Minibinder design against a cyclic nucleotide-binding domain-containing protein

A lone aspartate on a loop was the only acidic residue in an otherwise helical, largely hydrophobic binding site. The target was a cyclic nucleotide-binding domain-containing protein from Chloroflexota, possibly a single domain of it. Nothing was measured experimentally: all structures and effects on binding were predicted by computation.

Target sequence: METPDISITFLSDIPLFSRLKERQLKLLANRFVQREYAPNQYILTQGEGGAGLFTITSGRAEVVLEMADGSTTQVDTLGPKDYIGEISLLDDGPRSASVIATEKTECLVLNRPDFITVMNMDAEMGVFIARELARRIRISTKSLGSK

Starting binder sequence: SEARRRLEAALAQPPSPEIERRAMEAFRDVLREHGISPRDQEFALRVGRGFYRNQGAAMMQAFLDLVLQ

Structure prediction before any mutation:
């Protein structure tokens, strides 16, 4: 039956995975684990090590910075098809911000070892992911110089 | 360019913490030569280091080439 934990159609709509072939999306889908979060529950905690790539399938979350004085500042809002954690999957530095569910939120999570495993199983997938990340940099650099 | 040659020379050697450091320094210099902003340099370095450690030198070089195209 076609009610799996994750849909390859859903994955193909995520920008990072948008260039992957159906076979590659199926390999990826087999490694995602569903997680559910209650309102106000932390999905990611600032300062913790690489927890994985998180995608939101339903609900809403906010990205907050916890300042040295204990105050917090919201810097972004995440909803369906948004993702976070691509850098921490490739670099094991600490998370730079917290992500907190603002309503009942469902996520699909790919941990770093499984992400690396899938990319090593299919070198073309690695190239497609690198292409998307590189495009993001080129666009950012052009917008800074467009004045 | 000299930075690109340094990168290629470092990546031709077996991985080690020193070789990785030299490769990342050269990688940053290549980005700087091509006008990549300091913020985007930091992002690209983190991604590039990850590709180097987990997929290898060829993947890191492919990523760099894609950034610079």

The 69-residue binder met the target mainly through helices 3 and 4. Each trial changed the best design so far, called the reference, and was compared with it. Residues numbered up to 69 below are the binder's, and all higher numbers are the target's.

Trial 1. Q69D replaced the binder's last residue, a loop glutamine that only grazed target Arg138. The modelled interaction stayed about the same, and the reference was kept. Asp69 remained at the fringe of Arg138, while binder Val47 lost contact with target Leu90. An opposite charge probably offered little at such a loosely engaged chain end.

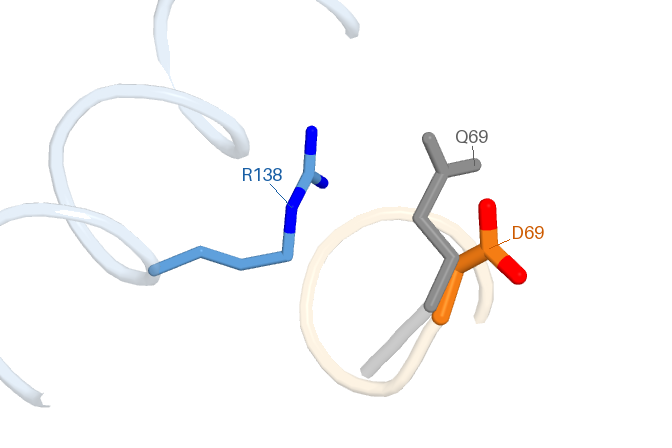
Q69D beside target Arg138, with the old side chain in gray, the new one in orange and the target in blue. The close-ups each come from a single predicted structure, whose polar contacts are dashed; some don't hold up in repeat predictions, and the text doesn't count them.

Trial 2. R46P and F51L altered helix 3, where Arg46 lay against target Ile87 and Asp91, and Phe51 against Leu90, Met119 and Ala130. The pair made the modelled interaction much weaker and was dropped. Pro46 kept the same neighbours, but Leu51 reached only Leu90. Binder Val47 lost Leu90 and Leu66 lost Ala130, although Gln55 gained Met119. Proline may have strained the helix, and the smaller leucine may have left hydrophobic surface uncovered; the trial did not separate the two.

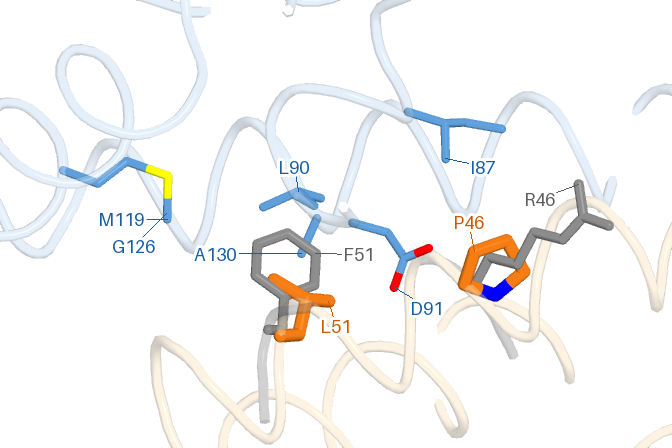
R46P and F51L with target Ile87, Leu90, Asp91, Met119, Gly126 and Ala130.

Trial 3. D40E lengthened a helix 3 aspartate that touched target Ile137 and hydrogen-bonded to Ser140 and Thr141, while F63Y added a hydroxyl to a helix 4 ring resting on Ala130, Leu133 and Ala134. There was little difference in the modelled interaction, so the reference stood. Tyr63 kept the ring's contacts. Glu40 held Ile137 and the bond to Ser140 but not that to Thr141, and binder Val47 lost Leu90. Both changes apparently preserved enough of the original chemistry.

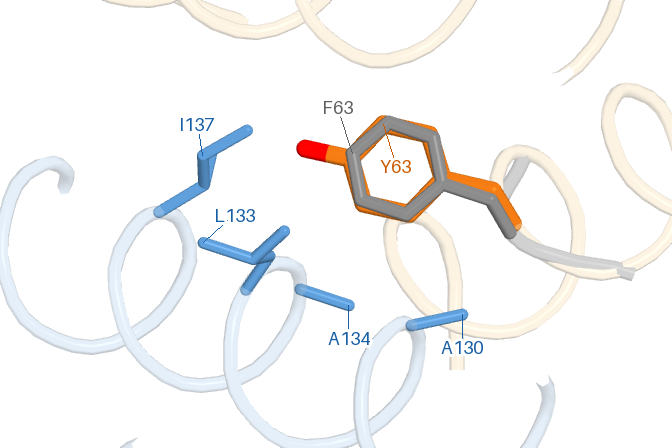
F63Y with target Ala130, Leu133, Ala134 and Ile137.

Trial 4. Q55P replaced a helix 3 glutamine hydrogen-bonded to target Asn120, and A62L enlarged a helix 4 alanine with no lasting target contact. The modelled interaction was essentially unchanged, and neither change was adopted. Pro55 merely brushed Met119 and Asn120, Leu62 reached Val127, and binder Phe51 gained Leu133. New packing may have offset the lost hydrogen bond, or both may have mattered little.

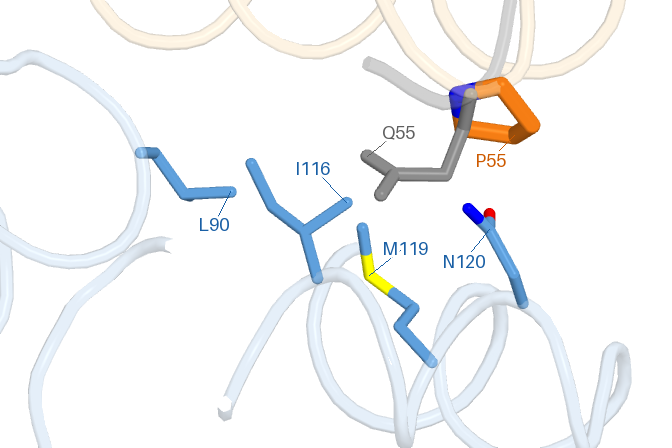
Q55P with target Leu90, Ile116, Met119 and Asn120.

Trial 5. D40V and Q69I put branched hydrophobic side chains in place of the aspartate bonded to target Ser140 and Thr141 and the glutamine near Arg138. A much weaker modelled interaction followed, and the pair was discarded. Val40 touched Ile137 but could form neither hydrogen bond, and Ile69 stayed peripheral. Binder Phe51 gained Leu133 as Val47 lost Leu90. The missing bonds at position 40 were the likelier cause, though that change was not tested alone.

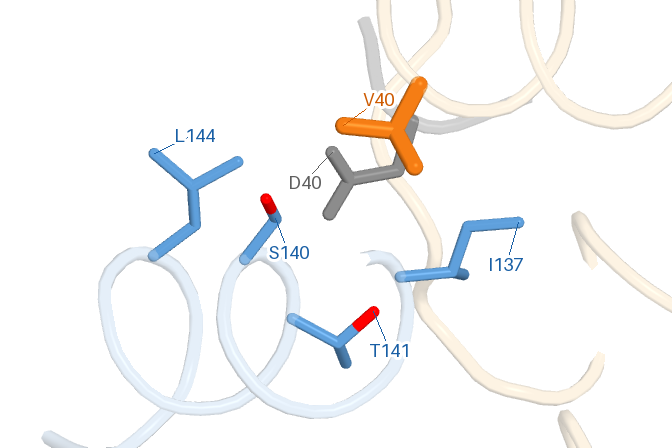
D40V with target Ile137, Ser140, Thr141 and Leu144.

Trial 6. R46L replaced the arginine lying against target Ile87 and Asp91, and A62L again enlarged the alanine that stood clear of the target. The modelled interaction got stronger, and this design became the reference. Leu46 settled against Leu90 and Asp91, and Leu62 against Val127. Leucine suits helices and could bury nonpolar surface at both spots. A62L had earlier appeared only alongside a proline change, so neither leucine could be credited alone.

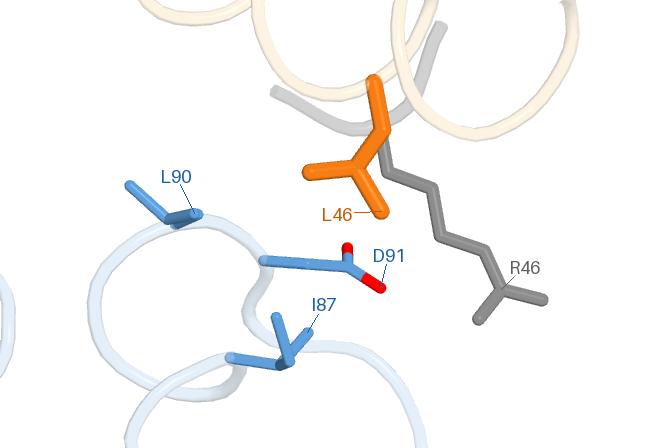
R46L with target Ile87, Leu90 and Asp91.

Trial 7. S16T altered a loop serine off the interface, and M59V shortened a helix 4 methionine lying over target Gly126 and Val127. Together they weakened the modelled interaction greatly and were rejected. Neither new residue held a target contact. Binder Asn54 also lost a backbone hydrogen bond to Asn120, while Phe51 picked up Met119. Valine was probably too short to reach the shallow surface at the glycine, although a contribution from Thr16 could not be excluded.

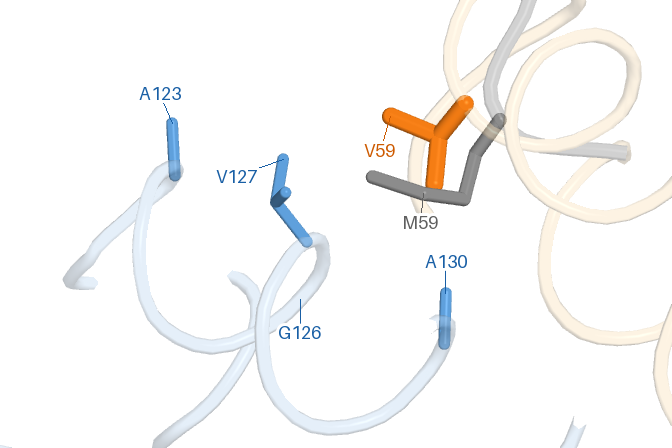
M59V with target Ala123, Gly126, Val127 and Ala130.

Trial 8. D40H and V47L both fell in helix 3, where Asp40 touched target Ile137 and bonded to Ser140 and Thr141, including the latter's backbone, and Val47 touched Leu133. The modelled interaction became far weaker, leaving the reference in place. His40 lay against Ser140, Thr141 and Leu144 and still bonded to Thr141, but lost Ile137 and the other bonds. Leu47 added Ile87, and binder Phe51 gained Leu90. Histidine may have matched the hydroxyl pair less well than a carboxylate, or Leu47 may have crowded the interface.

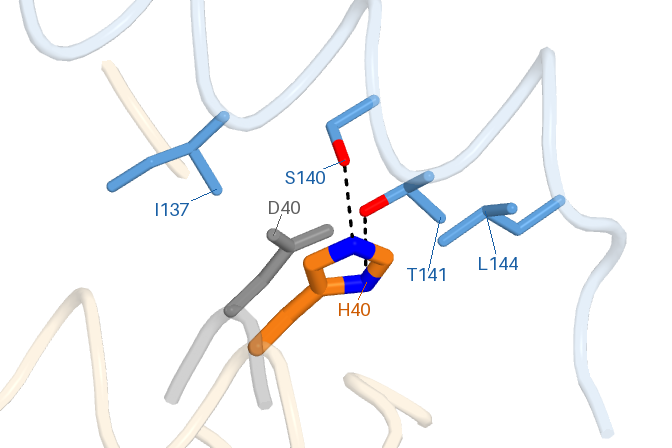
D40H with target Ile137, Ser140, Thr141 and Leu144.

Trial 9. F27M exchanged a helix 2 phenylalanine that made no persistent contact with the target. The modelled interaction held about level, and Phe27 stayed. Met27 was likewise out of contact, so this swap of hydrophobic residues presumably left the binding face undisturbed.

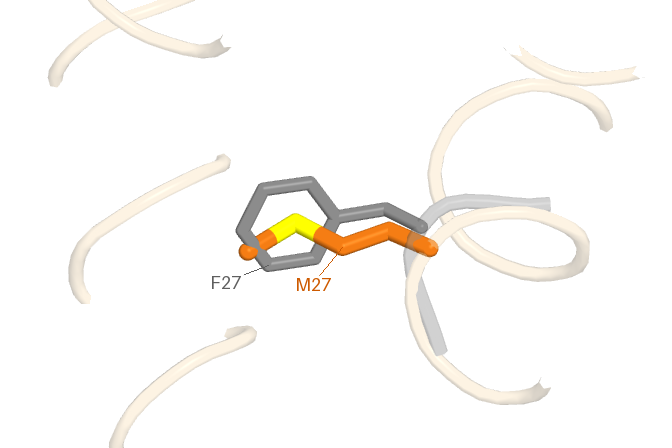
F27M, with no target residue near enough to be drawn.

Trial 10. L46N put a polar amide where leucine touched target Leu90 and Asp91. This hardly moved the modelled interaction, and Leu46 was retained. Asn46 gave up Leu90 but hydrogen-bonded to Asp91, and binder Ile36 gained contact with Ile137. At this boundary between nonpolar and charged surface, a hydrogen bond seemed able to stand in for packing.

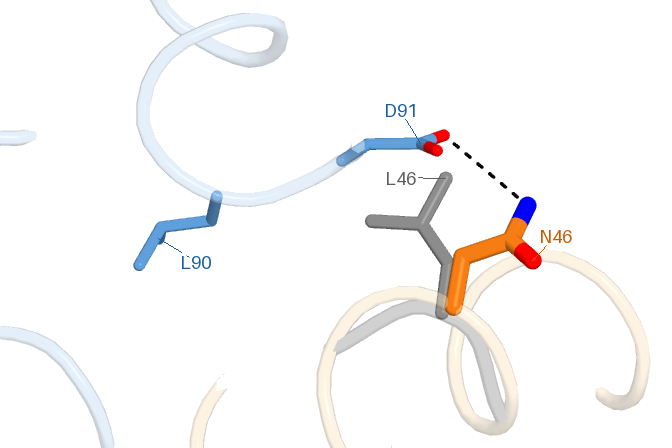
L46N with target Leu90 and Asp91.

Trial 11. G50F placed an aromatic ring on a helix 3 glycine that had no stable target contact. The result was a stronger modelled interaction, and Phe50 joined the two leucines in a new reference. The ring nestled against target Leu90, Phe115, Ile116 and Met119. Filling this hydrophobic patch, and perhaps steadying the helix, appeared to outweigh the loss of backbone hydrogen bonds between binder Asp40 and Thr141 and between binder Asn54 and Asn120.

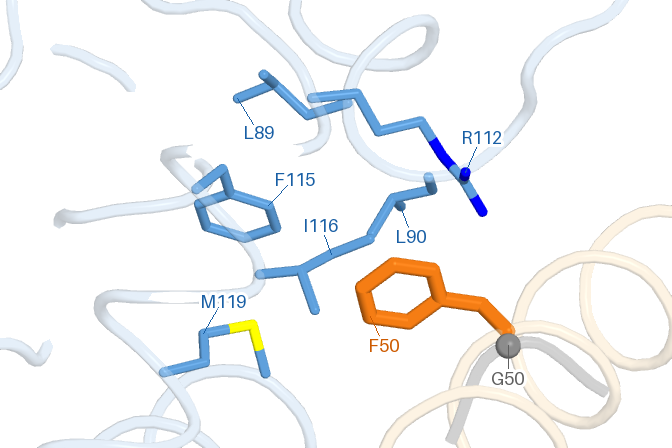
G50F with target Leu89, Leu90, Arg112, Phe115, Ile116 and Met119.

Trial 12. F51W enlarged the neighbouring ring, which by then rested on target Gly126 and Ala130. The modelled interaction got weaker, and Phe51 was kept. Trp51 retained both contacts and added Met119 and Ile129, so the contacts alone did not explain the loss. The indole may have been too bulky to sit comfortably beside Phe50.

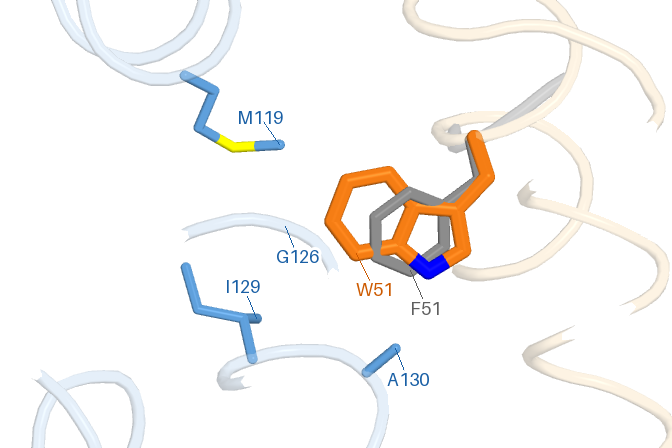
F51W with target Met119, Gly126, Ile129 and Ala130.

Trial 13. N54Y replaced a helix 3 asparagine that leaned on target Ile116. No clear shift in the modelled interaction resulted, and the change was set aside. Tyr54 kept Ile116 and extended to Arg112. Contact with a flexible, probably exposed arginine may have been worth little.

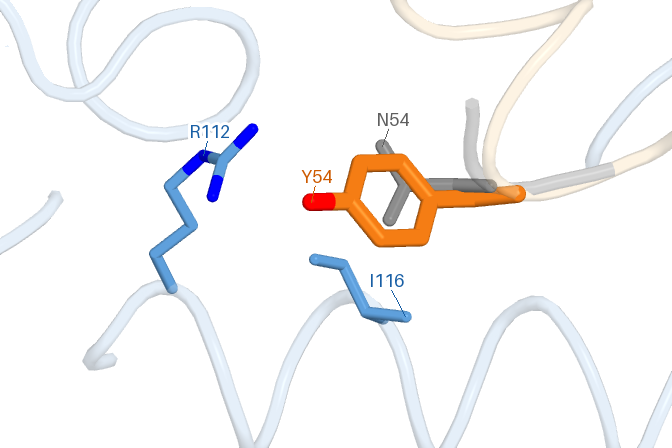
N54Y with target Arg112 and Ile116.

Trial 14. F51Y modified the ring over target Gly126 and Ala130, and L66M replaced a helix 4 leucine that touched Ala130 and Arg131 and made a backbone hydrogen bond to Arg138. The modelled interaction came out much as before, so the reference remained. Tyr51 added Met119 and bonded to the backbone of Gly126 and Ala130, while Met66 reproduced the leucine's contacts. The new bonds may only have repaid the cost of burying a hydroxyl.

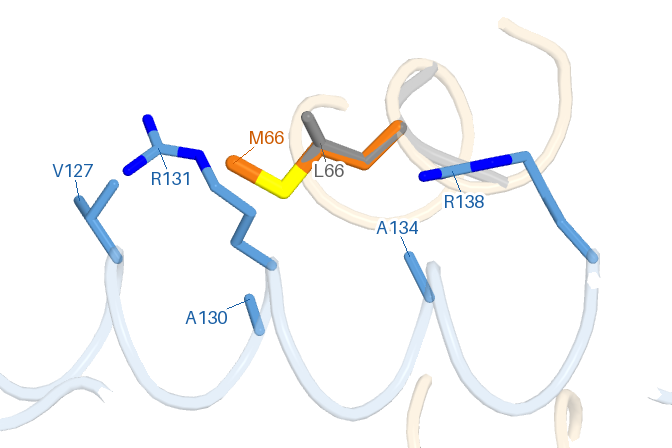
L66M with target Val127, Ala130, Arg131, Ala134 and Arg138.

Trial 15. L46H replaced the leucine beside target Leu90 and Asp91, and F63R replaced the ring covering Ala130, Leu133, Ala134 and Ile137. The modelled interaction was far weaker, and both changes were abandoned. The binder could not be placed reliably on the target, so its new contacts were unknown. Since position 46 had accepted arginine and asparagine, the likelier cause was the charge of Arg63 facing a nonpolar patch.

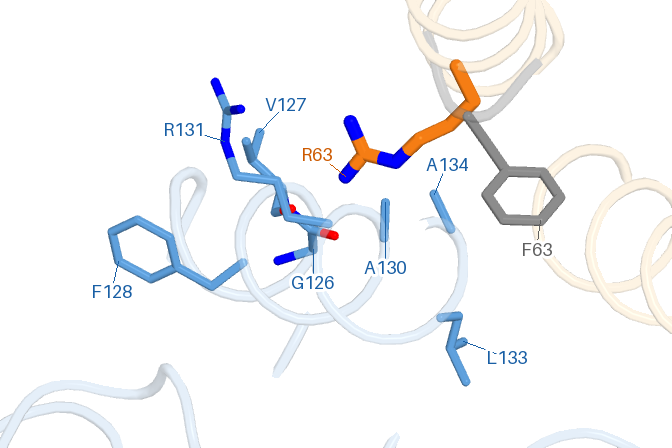
F63R laid onto the reference's pose, with target residues including Ala130, Arg131, Leu133 and Ala134.

Trial 16. I36Y changed a loop isoleucine touching target Ile137 and Thr141, and Q55V removed the amide bonded to Asn120. The modelled interaction was neither clearly stronger nor weaker, and the reference was kept. Tyr36 touched only Ile137, Val55 met Met119, and binder Asn54 regained its backbone bond to Asn120. Small gains and losses at the two ends of the interface may have cancelled.

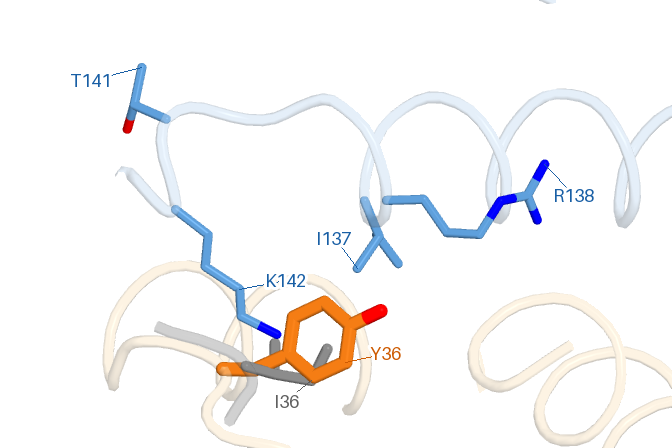
I36Y with target Ile137, Arg138, Thr141 and Lys142.

The best design was that of trial 11, carrying R46L, G50F and A62L. Its modelled interaction was much stronger than the starting binder's, and its interface was predicted with confidence.

Final binder sequence: SEARRRLEAALAQPPSPEIERRAMEAFRDVLREHGISPRDQEFALLVGRFFYRNQGAAMMQLFLDLVLQ

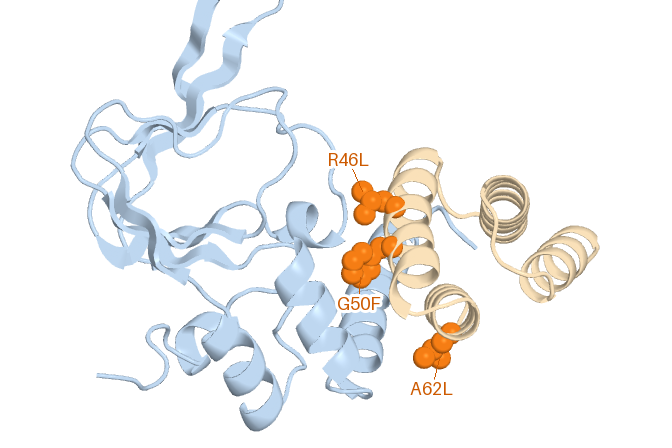
The final complex, with the target in pale blue, the binder in pale orange and the side chains that differ from the start as orange spheres.

Overall, the predictions favored a broad hydrophobic face on binder helices 3 and 4, with a polar anchor at one end. The clearest gain came from phenylalanine at position 50, against target Leu90, Phe115, Ile116 and Met119. Binder Phe43, Val47, Phe63 and Val67 covered the surface around target Leu133, Ala134 and Ile137. Positions 51 and 63 suited phenylalanine or tyrosine, and position 59 a long side chain such as methionine, reaching target Gly126 and Val127. Leucines at 46 and 62 helped as a pair, though asparagine served about as well at 46, beside target Asp91. The favored anchor was an acid at position 40, facing target Ser140 and Thr141.

The predictions disfavored tryptophan at binder position 51. On the less certain evidence of paired changes, they also argued against valine or histidine at 40, proline at 46, leucine at 47 or 51, valine at 59 and arginine at 63. Changes at 27, 36, 54, 55, 66 and 69 brought no predicted gain.